# Reshaping a Nanobody Surface Against an HhH-GPD Domain Protein

Target, HhH-GPD domain-containing protein from a Hydrogenothermaceae bacterium: MEDLVSLPGVGRKTASVVLGNYFNIPSIAVDTHVNRVSRRLGLTSEEKTDKIEFELMKIIPKDEWIFFSNSLILHGRYICKSKKPDCLNCDFNKLCPSKNLYL

Starting binder, a nanobody: QVQLQESGGGLVQPGGSLRLSCAASGLTIIGYHMGWFRQAPGKEREFVAMIYLSGSITDYADSVKGRFTISRDNGKNTVYLQMDSLKPEDTAVYYCAAYNIIKHLLGGRGPEYSWGQGTQVTVSS

Computed backbone of the complex, before any changes:
């Protein structure tokens, strides 16, 4: 199989579960992007990283935690930026509680 | 699949109050943005209120601010709309809506909303 990574369900999740998790107890990485995006989208009203992590872990399936955090990091880096978020190109803008602050 | 069942509609005089309930089944509402929309005869369905997944952030249409209050009880898997100071202009079918923001963020393009069947609210003297 020349490229297991080209199979989304097989390459990404399987590699993450088998190769990564035995030495890194899985959690949701909450950096500045995840903090900002999760708060702007109304997923949490907490401000402290530890509390945000705990709340998100209750609502995101465990096998999606790494994918979720990476997705929000990229979304926060390129779309939902700290200054001048690109809400016109945001796929979530219709149901984002923060949209009226930046549109 | 999420199934939404509204109740609490009825006939009420202007200035009166009603409390709508939306009981969900199939999944827990803890992972959803929950809302209320309404549709008057001959008009498009319009936004009324939203309570976001976190539970402490709410949003209201300008026409209902200060009169309507949305709340959620995750333990009962139920969303409420308290409607006070009702006006004839509030007459409509009220729909509960659920938006699976988590599934959307995880790469799904599932339905924008899951909808209830609606409950009629009539405000007339």
């Amino acid at each position: 199989m020349e490229d297991l990574v080209s199979l989304p369900g097989v390459g990404r999740k399987t590699a993450s579960v088998v190769l990564g998790n035995y030495f890194n107890i899985p959690s949701i990485a909450v950096d500045t992007h995840v903090n900002r995006v999760s708060r702007r989208l109304g997923l949490t009203s907490e401000e402290k990283t530890d509390k945000i992590e705990f709340e998100l872990m209750k609502i995101i399936p465990k096998d999606e935690w790494i994918f979720f955090s990476n997705s929000l990091i990229l979304h926060g880096r390129y779309i939902c930026k700290s200054k001048k978020p690109d809400c016109l190109n945001c796929d979530f803008n219709k149901l984002c509680p923060s949209k009226n602050l930046y549109l | 699949q999420v199934q939404l069942q509204e109740s609490g509609g009825g006939l009420v005089q202007p200035g009166g109050s009603l409390r709508l309930s939306c009981a969900a089944s199939g999944l827990t509402i803890i992972g959803y943005h929950m809302g209320w929309f309404r549709q008057a005869p001959g008009k498009e369905r319009e936004f009324v209120a939203m309570i976001y997944l976190s539970g402490s952030i709410t949003d209201y249409a300008d026409s209902v601010k200060g009169r309507f209050t949305i709340s959620r009880d995750n333990g009962k898997n139920t969303v409420y709309l308290q409607m006070d100071s009702l006006k004839p202009e509030d007459t409509a079918v009220y729909y509960c809506a659920a938006y699976n923001i988590i599934k959307h963020l995880l790469g799904g393009r599932g339905p924008e909303y899951s909808w209830g069947q609606g409950t009629q609210v009539t405000v007339s003297s």

Proteins of the HhH-GPD family are best known for DNA base-excision repair. Residues are numbered sequentially along each chain, not by an antibody scheme. Every structure and every effect on binding described here was computed, and none has been tested by experiment.

The site on the target is largely greasy. Leu41, Gly42, Leu43, Thr44 and Ser45 form one stretch, Ile59 and Ile60 lie beside it, and Glu64, Phe67 and Phe68 line a helix. Phe92, Leu95 and Pro97 complete the surface. In the starting model, the binder's CDR3 supplies most of the hydrophobic contacts: Ile101, Ile102, Leu105 and Leu106 in its middle, Tyr99 and Tyr113 towards its ends. CDR2 runs along Gly42 to Ser45 and touches Pro97, while CDR1 adds Ile30 and His33.

## Trial 1: Y113F

Changing Tyr113, near the end of CDR3, to phenylalanine gave a large predicted gain, and the change was carried forward. The old ring lay against the target's Leu95, and so did the new one. Removing a hydroxyl from a ring beside a greasy leucine may avoid the cost of burying a polar group. Met50 and Tyr52 of the binder also reached Leu95 in the new model, although Leu53 lost a backbone hydrogen bond with Gly42.

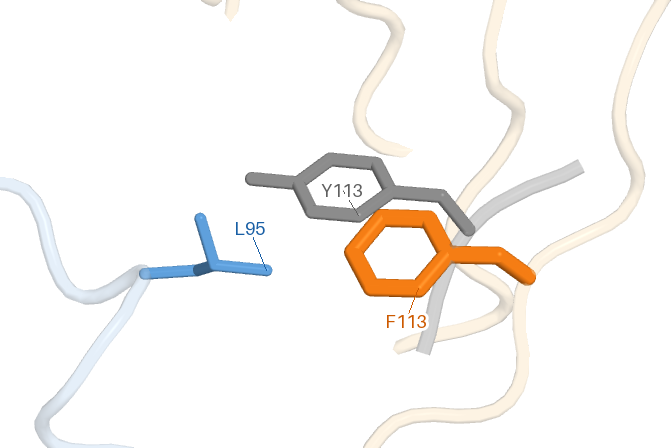
Close-up of Y113F beside the target's Leu95, with the old side chain in gray, the new one in orange and the target in blue. The close-ups each come from a single predicted structure, whose polar contacts are dashed; a bond that most other predictions lack is treated as absent in the text.

## Trial 2: Y52F/S54A

This pair of CDR2 changes left predicted affinity about level with the parent sequence, which stayed as it was. Tyr52 had touched Leu95, Cys96 and Pro97; Phe52 kept only Pro97. Ser54 had used its side chain to hydrogen-bond Ser45 and the backbone of Gly42. Ala54 gave up both bonds but kept its own backbone bond with Gly42 and its contact with Thr44. The pair alone cannot show whether both changes were neutral or one offset the other.

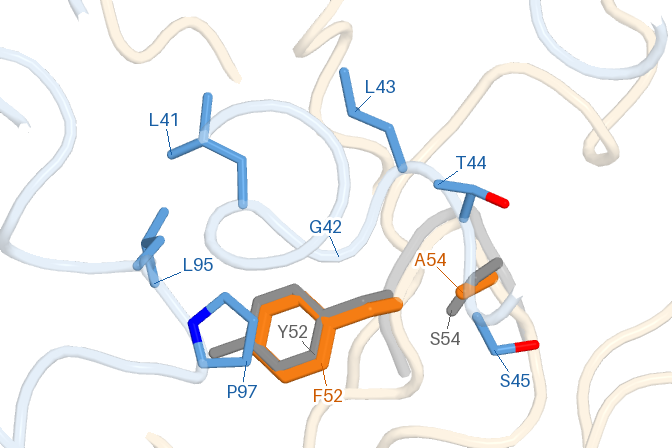
Close-up of Y52F/S54A, with target residues from Leu41 to Ser45 and Leu95 and Pro97.

## Trial 3: Y99F

Phenylalanine in place of Tyr99, at the start of CDR3, scored far below the parent sequence in the prediction and was not kept. It is the same swap as Y113F, beside the same target residue, Leu95, and here too the ring contact survived. The hydroxyl therefore seems to matter at 99, but the contacts do not show why. The visible losses were elsewhere: Tyr52 left Leu95 and His104 left Asp91.

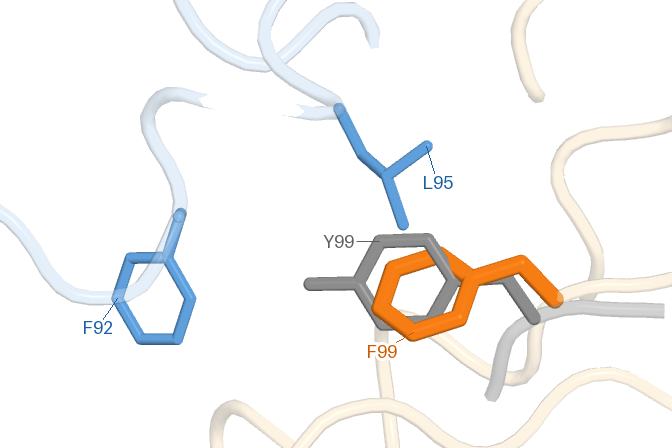
Close-up of Y99F, with the target's Phe92 and Leu95.

## Trial 4: H33I

With isoleucine replacing His33 in CDR1, the design came out behind the parent sequence, which remained in place. The histidine side chain had hydrogen-bonded the backbone of the target's Leu41. Isoleucine cannot make such a bond, and it held no steady contact of its own. The loss of that polar partner probably outweighed a new hydrogen bond from Tyr52 to the backbone of Leu95.

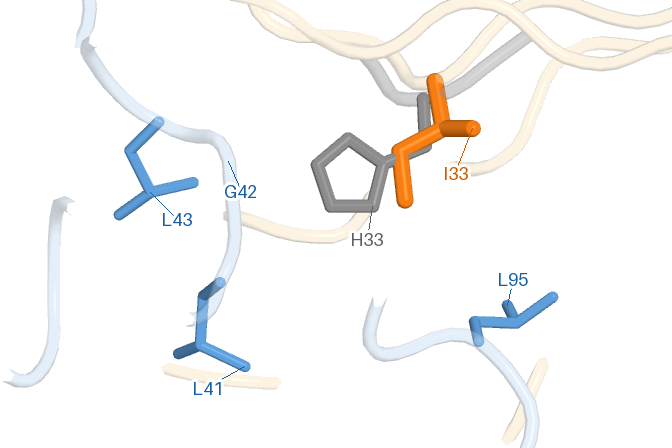
Close-up of H33I, with the target's Leu41, Gly42, Leu43 and Leu95.

## Trial 5: L105F

Phenylalanine at position 105, in the middle of CDR3, brought a predicted loss, so Leu105 was retained. The leucine had rested on Leu41, Leu72 and Phe92. The larger ring kept the last two and added Phe68, Ser71 and His75, but it lost Leu41. More contacts did not mean a better score, perhaps because the ring is too bulky for this spot.

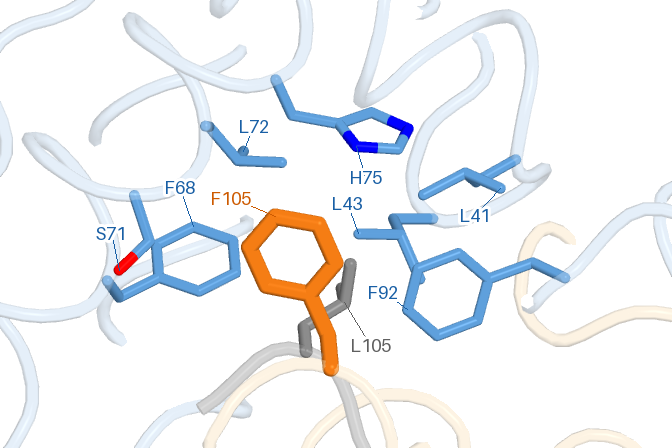
Close-up of L105F, with target residues including Leu41, Phe68, Leu72, His75 and Phe92.

## Trial 6: H104E

Predicted affinity was lower when His104 of CDR3 became glutamate, and the parent sequence stood. The histidine had touched Asp91 and Phe92; the glutamate touched only Phe92. Asp91 is itself acidic, so a second negative charge close by would be expected to repel it.

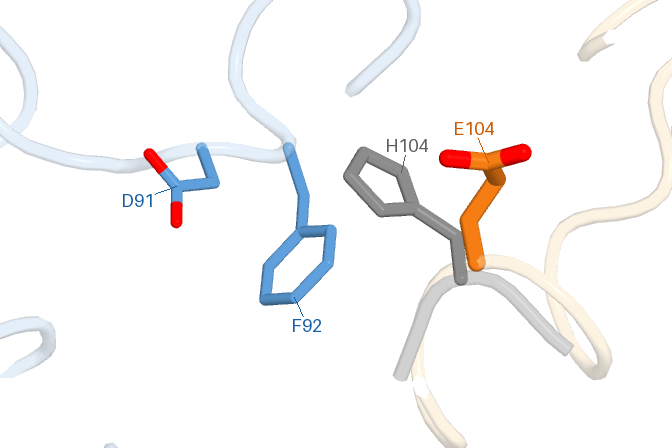
Close-up of H104E, with the target's Asp91 and Phe92.

## Trial 7: K103N/L106I

These two CDR3 changes together scored below the parent sequence and were dropped. Residue 103 had no steady target contact before or after. Ile106 touched the same three target residues as Leu106 had: Glu64, Phe67 and Phe68. The contacts therefore do not explain the loss, and the trial does not show which change caused it.

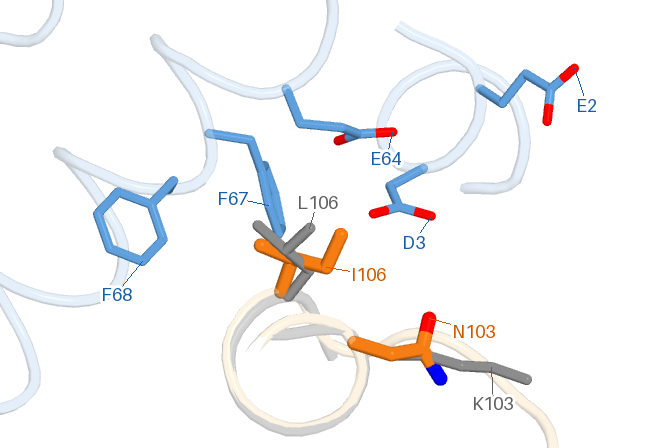
Close-up of K103N/L106I, with the target's Glu2, Asp3, Glu64, Phe67 and Phe68.

## Trial 8: S54K

Lysine at position 54 of CDR2 produced a large predicted loss, and Ser54 stayed. The serine sat close to Gly42, Thr44 and Ser45, held by several hydrogen bonds. With lysine there, the model no longer gave a dependable placement for the binder, so no new contacts can be read. A long, charged side chain may simply be a poor fit where a small one had been.

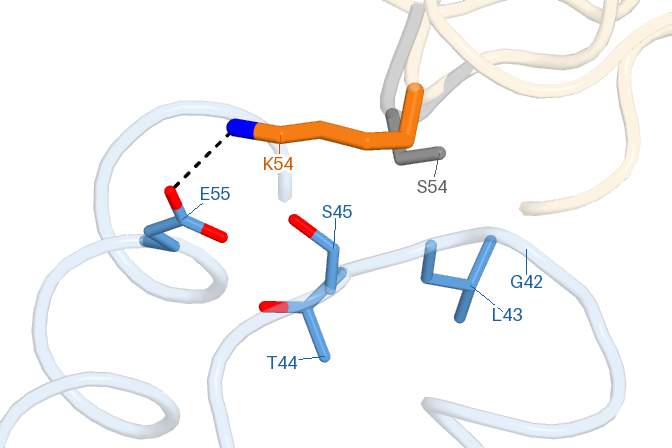
Close-up of S54K, with the target's Gly42, Leu43, Thr44, Ser45 and Glu55.

## Trial 9: S54A

Alanine at 54, now without any change at 52, came out ahead of the parent sequence in the prediction and was carried forward. As in the earlier pair, the side-chain hydrogen bonds to Ser45 and the Gly42 backbone disappeared, while the backbone bond with Gly42 and the contact with Thr44 remained. Leu53 also regained its backbone bond with Gly42. The serine's polar bonds were evidently dispensable in the model. Since the pair with Y52F had shown no gain, phenylalanine at 52 probably carried a cost.

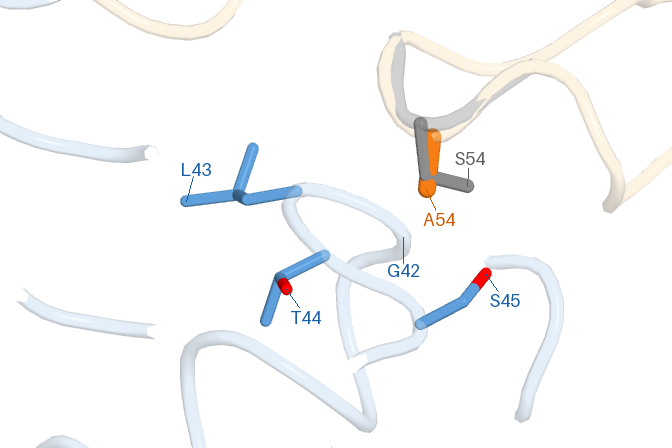
Close-up of S54A, with the target's Gly42, Leu43, Thr44 and Ser45.

## Trial 10: I101Y/L106F

Two larger aromatic residues in CDR3 gave a far lower predicted affinity, and neither was kept. In the parent sequence, Ile101 touched Leu43 and Phe92, while Leu106 touched Glu64, Phe67 and Phe68. The changed binder could not be placed with confidence. Added bulk at these buried positions is a likely cause, but the trial cannot say which ring did the harm.

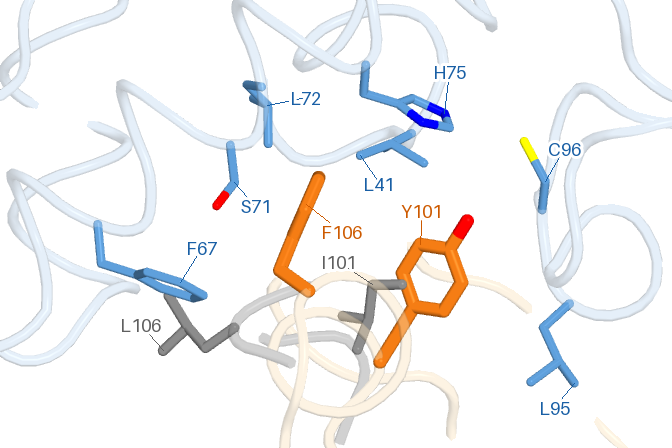
Close-up of I101Y/L106F, with target residues including Leu41, Phe67, Leu72, Leu95 and Cys96.

## Trial 11: H33Y

Tyrosine at 33 in CDR1 brought a predicted gain and joined the parent sequence. Like the histidine, its side chain hydrogen-bonded the backbone of Leu41, but it also lay against Leu95. An aromatic ring with a polar end can serve both needs, which isoleucine could not. Tyr52 gained a hydrogen bond to the backbone of Leu95, while Ser56 lost its bond to Ser45 and His104 its contact with Asp91.

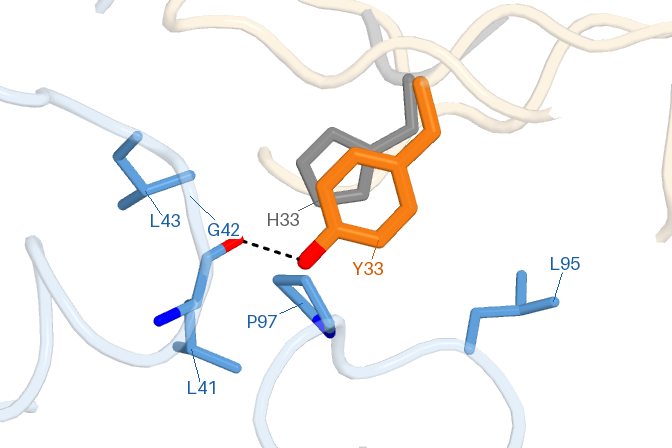
Close-up of H33Y, with the target's Leu41, Gly42, Leu43, Leu95 and Pro97.

## Trial 12: I57R

Arginine in place of Ile57, late in CDR2, scored below the parent sequence, so the isoleucine stayed. Ile57 had rested on Gly42 and Pro97. The arginine kept Pro97 and formed hydrogen bonds to Ser98 and to the backbones of Arg39 and Pro97. Even so, the prediction fell, perhaps because the charge gives up more contact with water than those bonds repay.

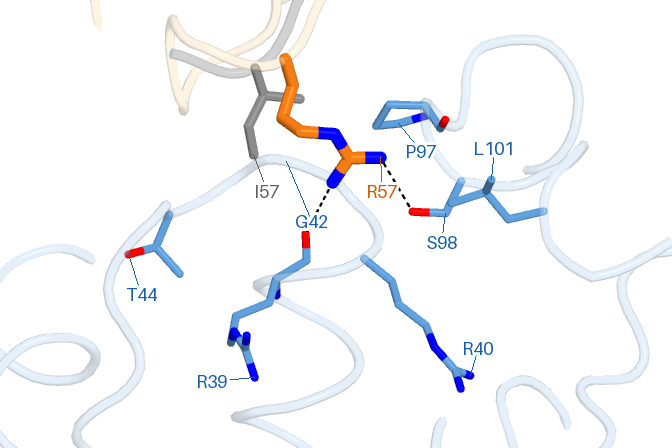
Close-up of I57R, with target residues including Arg39, Gly42, Pro97 and Ser98.

## Trial 13: L53P/L105I

This pair, one change in CDR2 and one in CDR3, was predicted to bind better than the parent sequence, and both were carried forward. Pro53 kept the contact with Leu43 but lost the backbone hydrogen bond with Gly42. Ile105 held on to Leu41 and Phe92 and added Phe68 and Leu72. The fuller greasy contact at 105 may have helped, but neither change was tried alone, so the gain belongs to the pair.

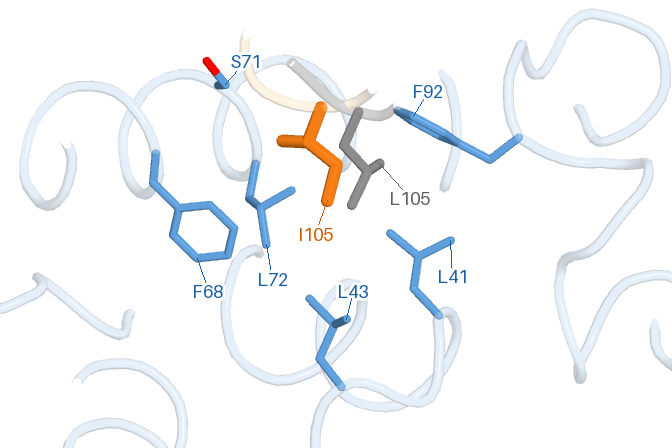
Close-up of the L105I part of L53P/L105I, with the target's Leu41, Leu43, Phe68, Ser71, Leu72 and Phe92.

## Trial 14: I102Y/G107K

Tyrosine at 102 with lysine at 107, both in CDR3, led to a predicted loss, and the parent sequence was unchanged. Ile102 had touched Leu43, Ile59 and Ile60; the tyrosine kept Ile60, gained Pro61 and lost the other two. Residue 107 had no steady contact either way. The poorer greasy contact at 102 is a plausible cause, though the lysine's share is unknown.

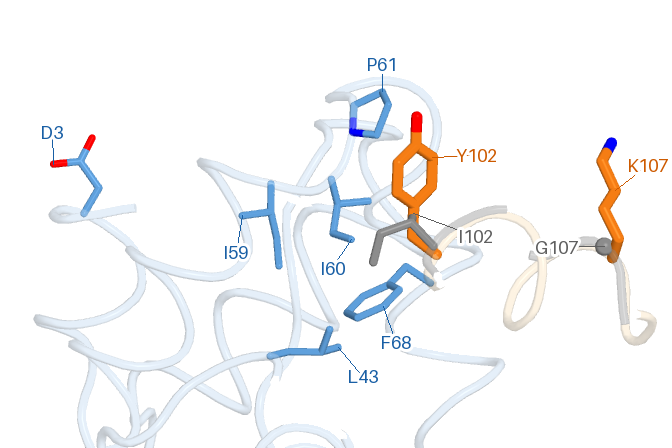
Close-up of I102Y/G107K, with target residues including Asp3, Leu43, Ile59, Ile60 and Pro61.

## Trial 15: K103R

Arginine for Lys103 in CDR3 made no real difference to predicted affinity, and the lysine was kept. Neither side chain held a steady target contact, and both carry a positive charge, so a level result is unsurprising.

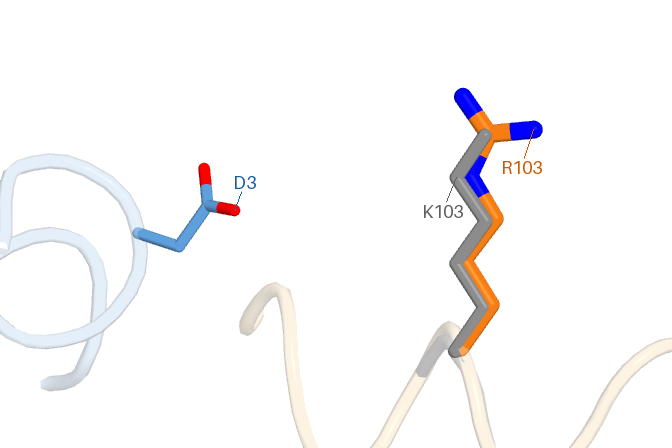
Close-up of K103R, with the target's Asp3.

## Trial 16: Y52S

Serine at 52 in CDR2 put the design far behind the parent sequence in the prediction, and Tyr52 remained. The tyrosine had touched Gly42 and Pro97 and hydrogen-bonded the backbone of Leu95. Serine made a hydrogen bond to the backbone of Gly42 instead, but it was too small to replace the ring. The whole binder shifted, and Tyr33 and Met50 moved onto Pro97.

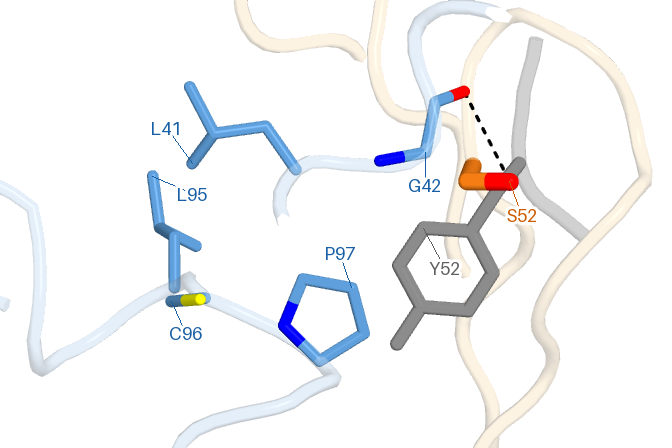
Close-up of Y52S, with the target's Leu41, Gly42, Leu95, Cys96 and Pro97.

## Trial 17: Y33R/I57K

Placing arginine at 33 and lysine at 57 caused a large predicted loss, and neither was adopted. Tyr33 had joined a hydrogen bond to Leu41's backbone with contact on Leu95, and Ile57 had touched Gly42 and Pro97. The model lost a reliable placement for the binder. Two added positive charges on a mostly greasy surface may explain this, but their effects cannot be separated.

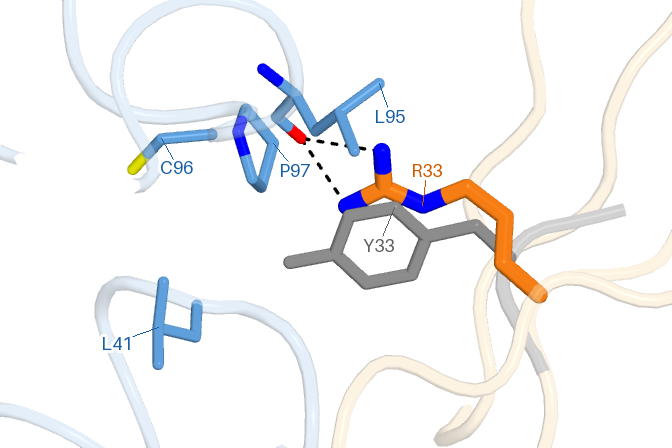
Close-up of Y33R/I57K, with the target's Leu41, Leu95, Cys96 and Pro97.

## The best design

The best design carries H33Y, L53P, S54A, L105I and Y113F, and its predicted affinity is far higher than that of the starting binder.

Final binder sequence: QVQLQESGGGLVQPGGSLRLSCAASGLTIIGYYMGWFRQAPGKEREFVAMIYPAGSITDYADSVKGRFTISRDNGKNTVYLQMDSLKPEDTAVYYCAAYNIIKHILGGRGPEFSWGQGTQVTVSS

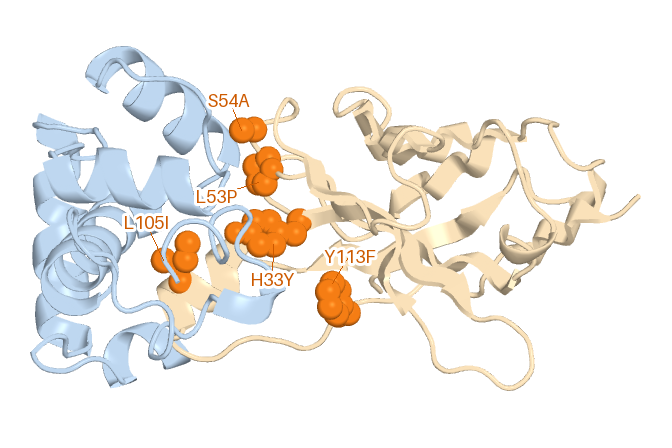
The whole final complex, with the target in pale blue, the binder in pale orange and the side chains that differ from the start as orange spheres.

## What this target wants from a binder

The predictions favor a greasy, closely fitted surface with a few well-placed polar groups. Around Leu95, aromatic residues do much of the work, but their hydroxyls are not interchangeable. Position 113 favors phenylalanine, while 99 favors tyrosine. Tyrosine is also the best choice tried at 33, where it combines a hydrogen bond to Leu41's backbone with contact on Leu95, and at 52, where serine was much worse and phenylalanine probably costs something.

In the middle of CDR3, branched aliphatic side chains suit the surface formed by Leu41, Leu43, Ile59, Phe68 and Phe92. Isoleucine at 105 came with a gain, though alongside proline at 53, and phenylalanine there was worse. Isoleucine at 101 and 102 and leucine at 106 are best left alone, although their replacements were tried only in pairs. Position 54, beside Gly42 and Thr44, favors something small: alanine over serine, and either over lysine.

New charge is the main thing to avoid. Glutamate at 104, near Asp91, and arginine at 57 were each predicted to weaken binding, even though the arginine made new hydrogen bonds. Position 103, which makes no steady contact, tolerated a swap of lysine for arginine but offered no gain. Contact counts alone are a poor guide here: extra contacts accompanied some losses, and some gains came despite lost hydrogen bonds.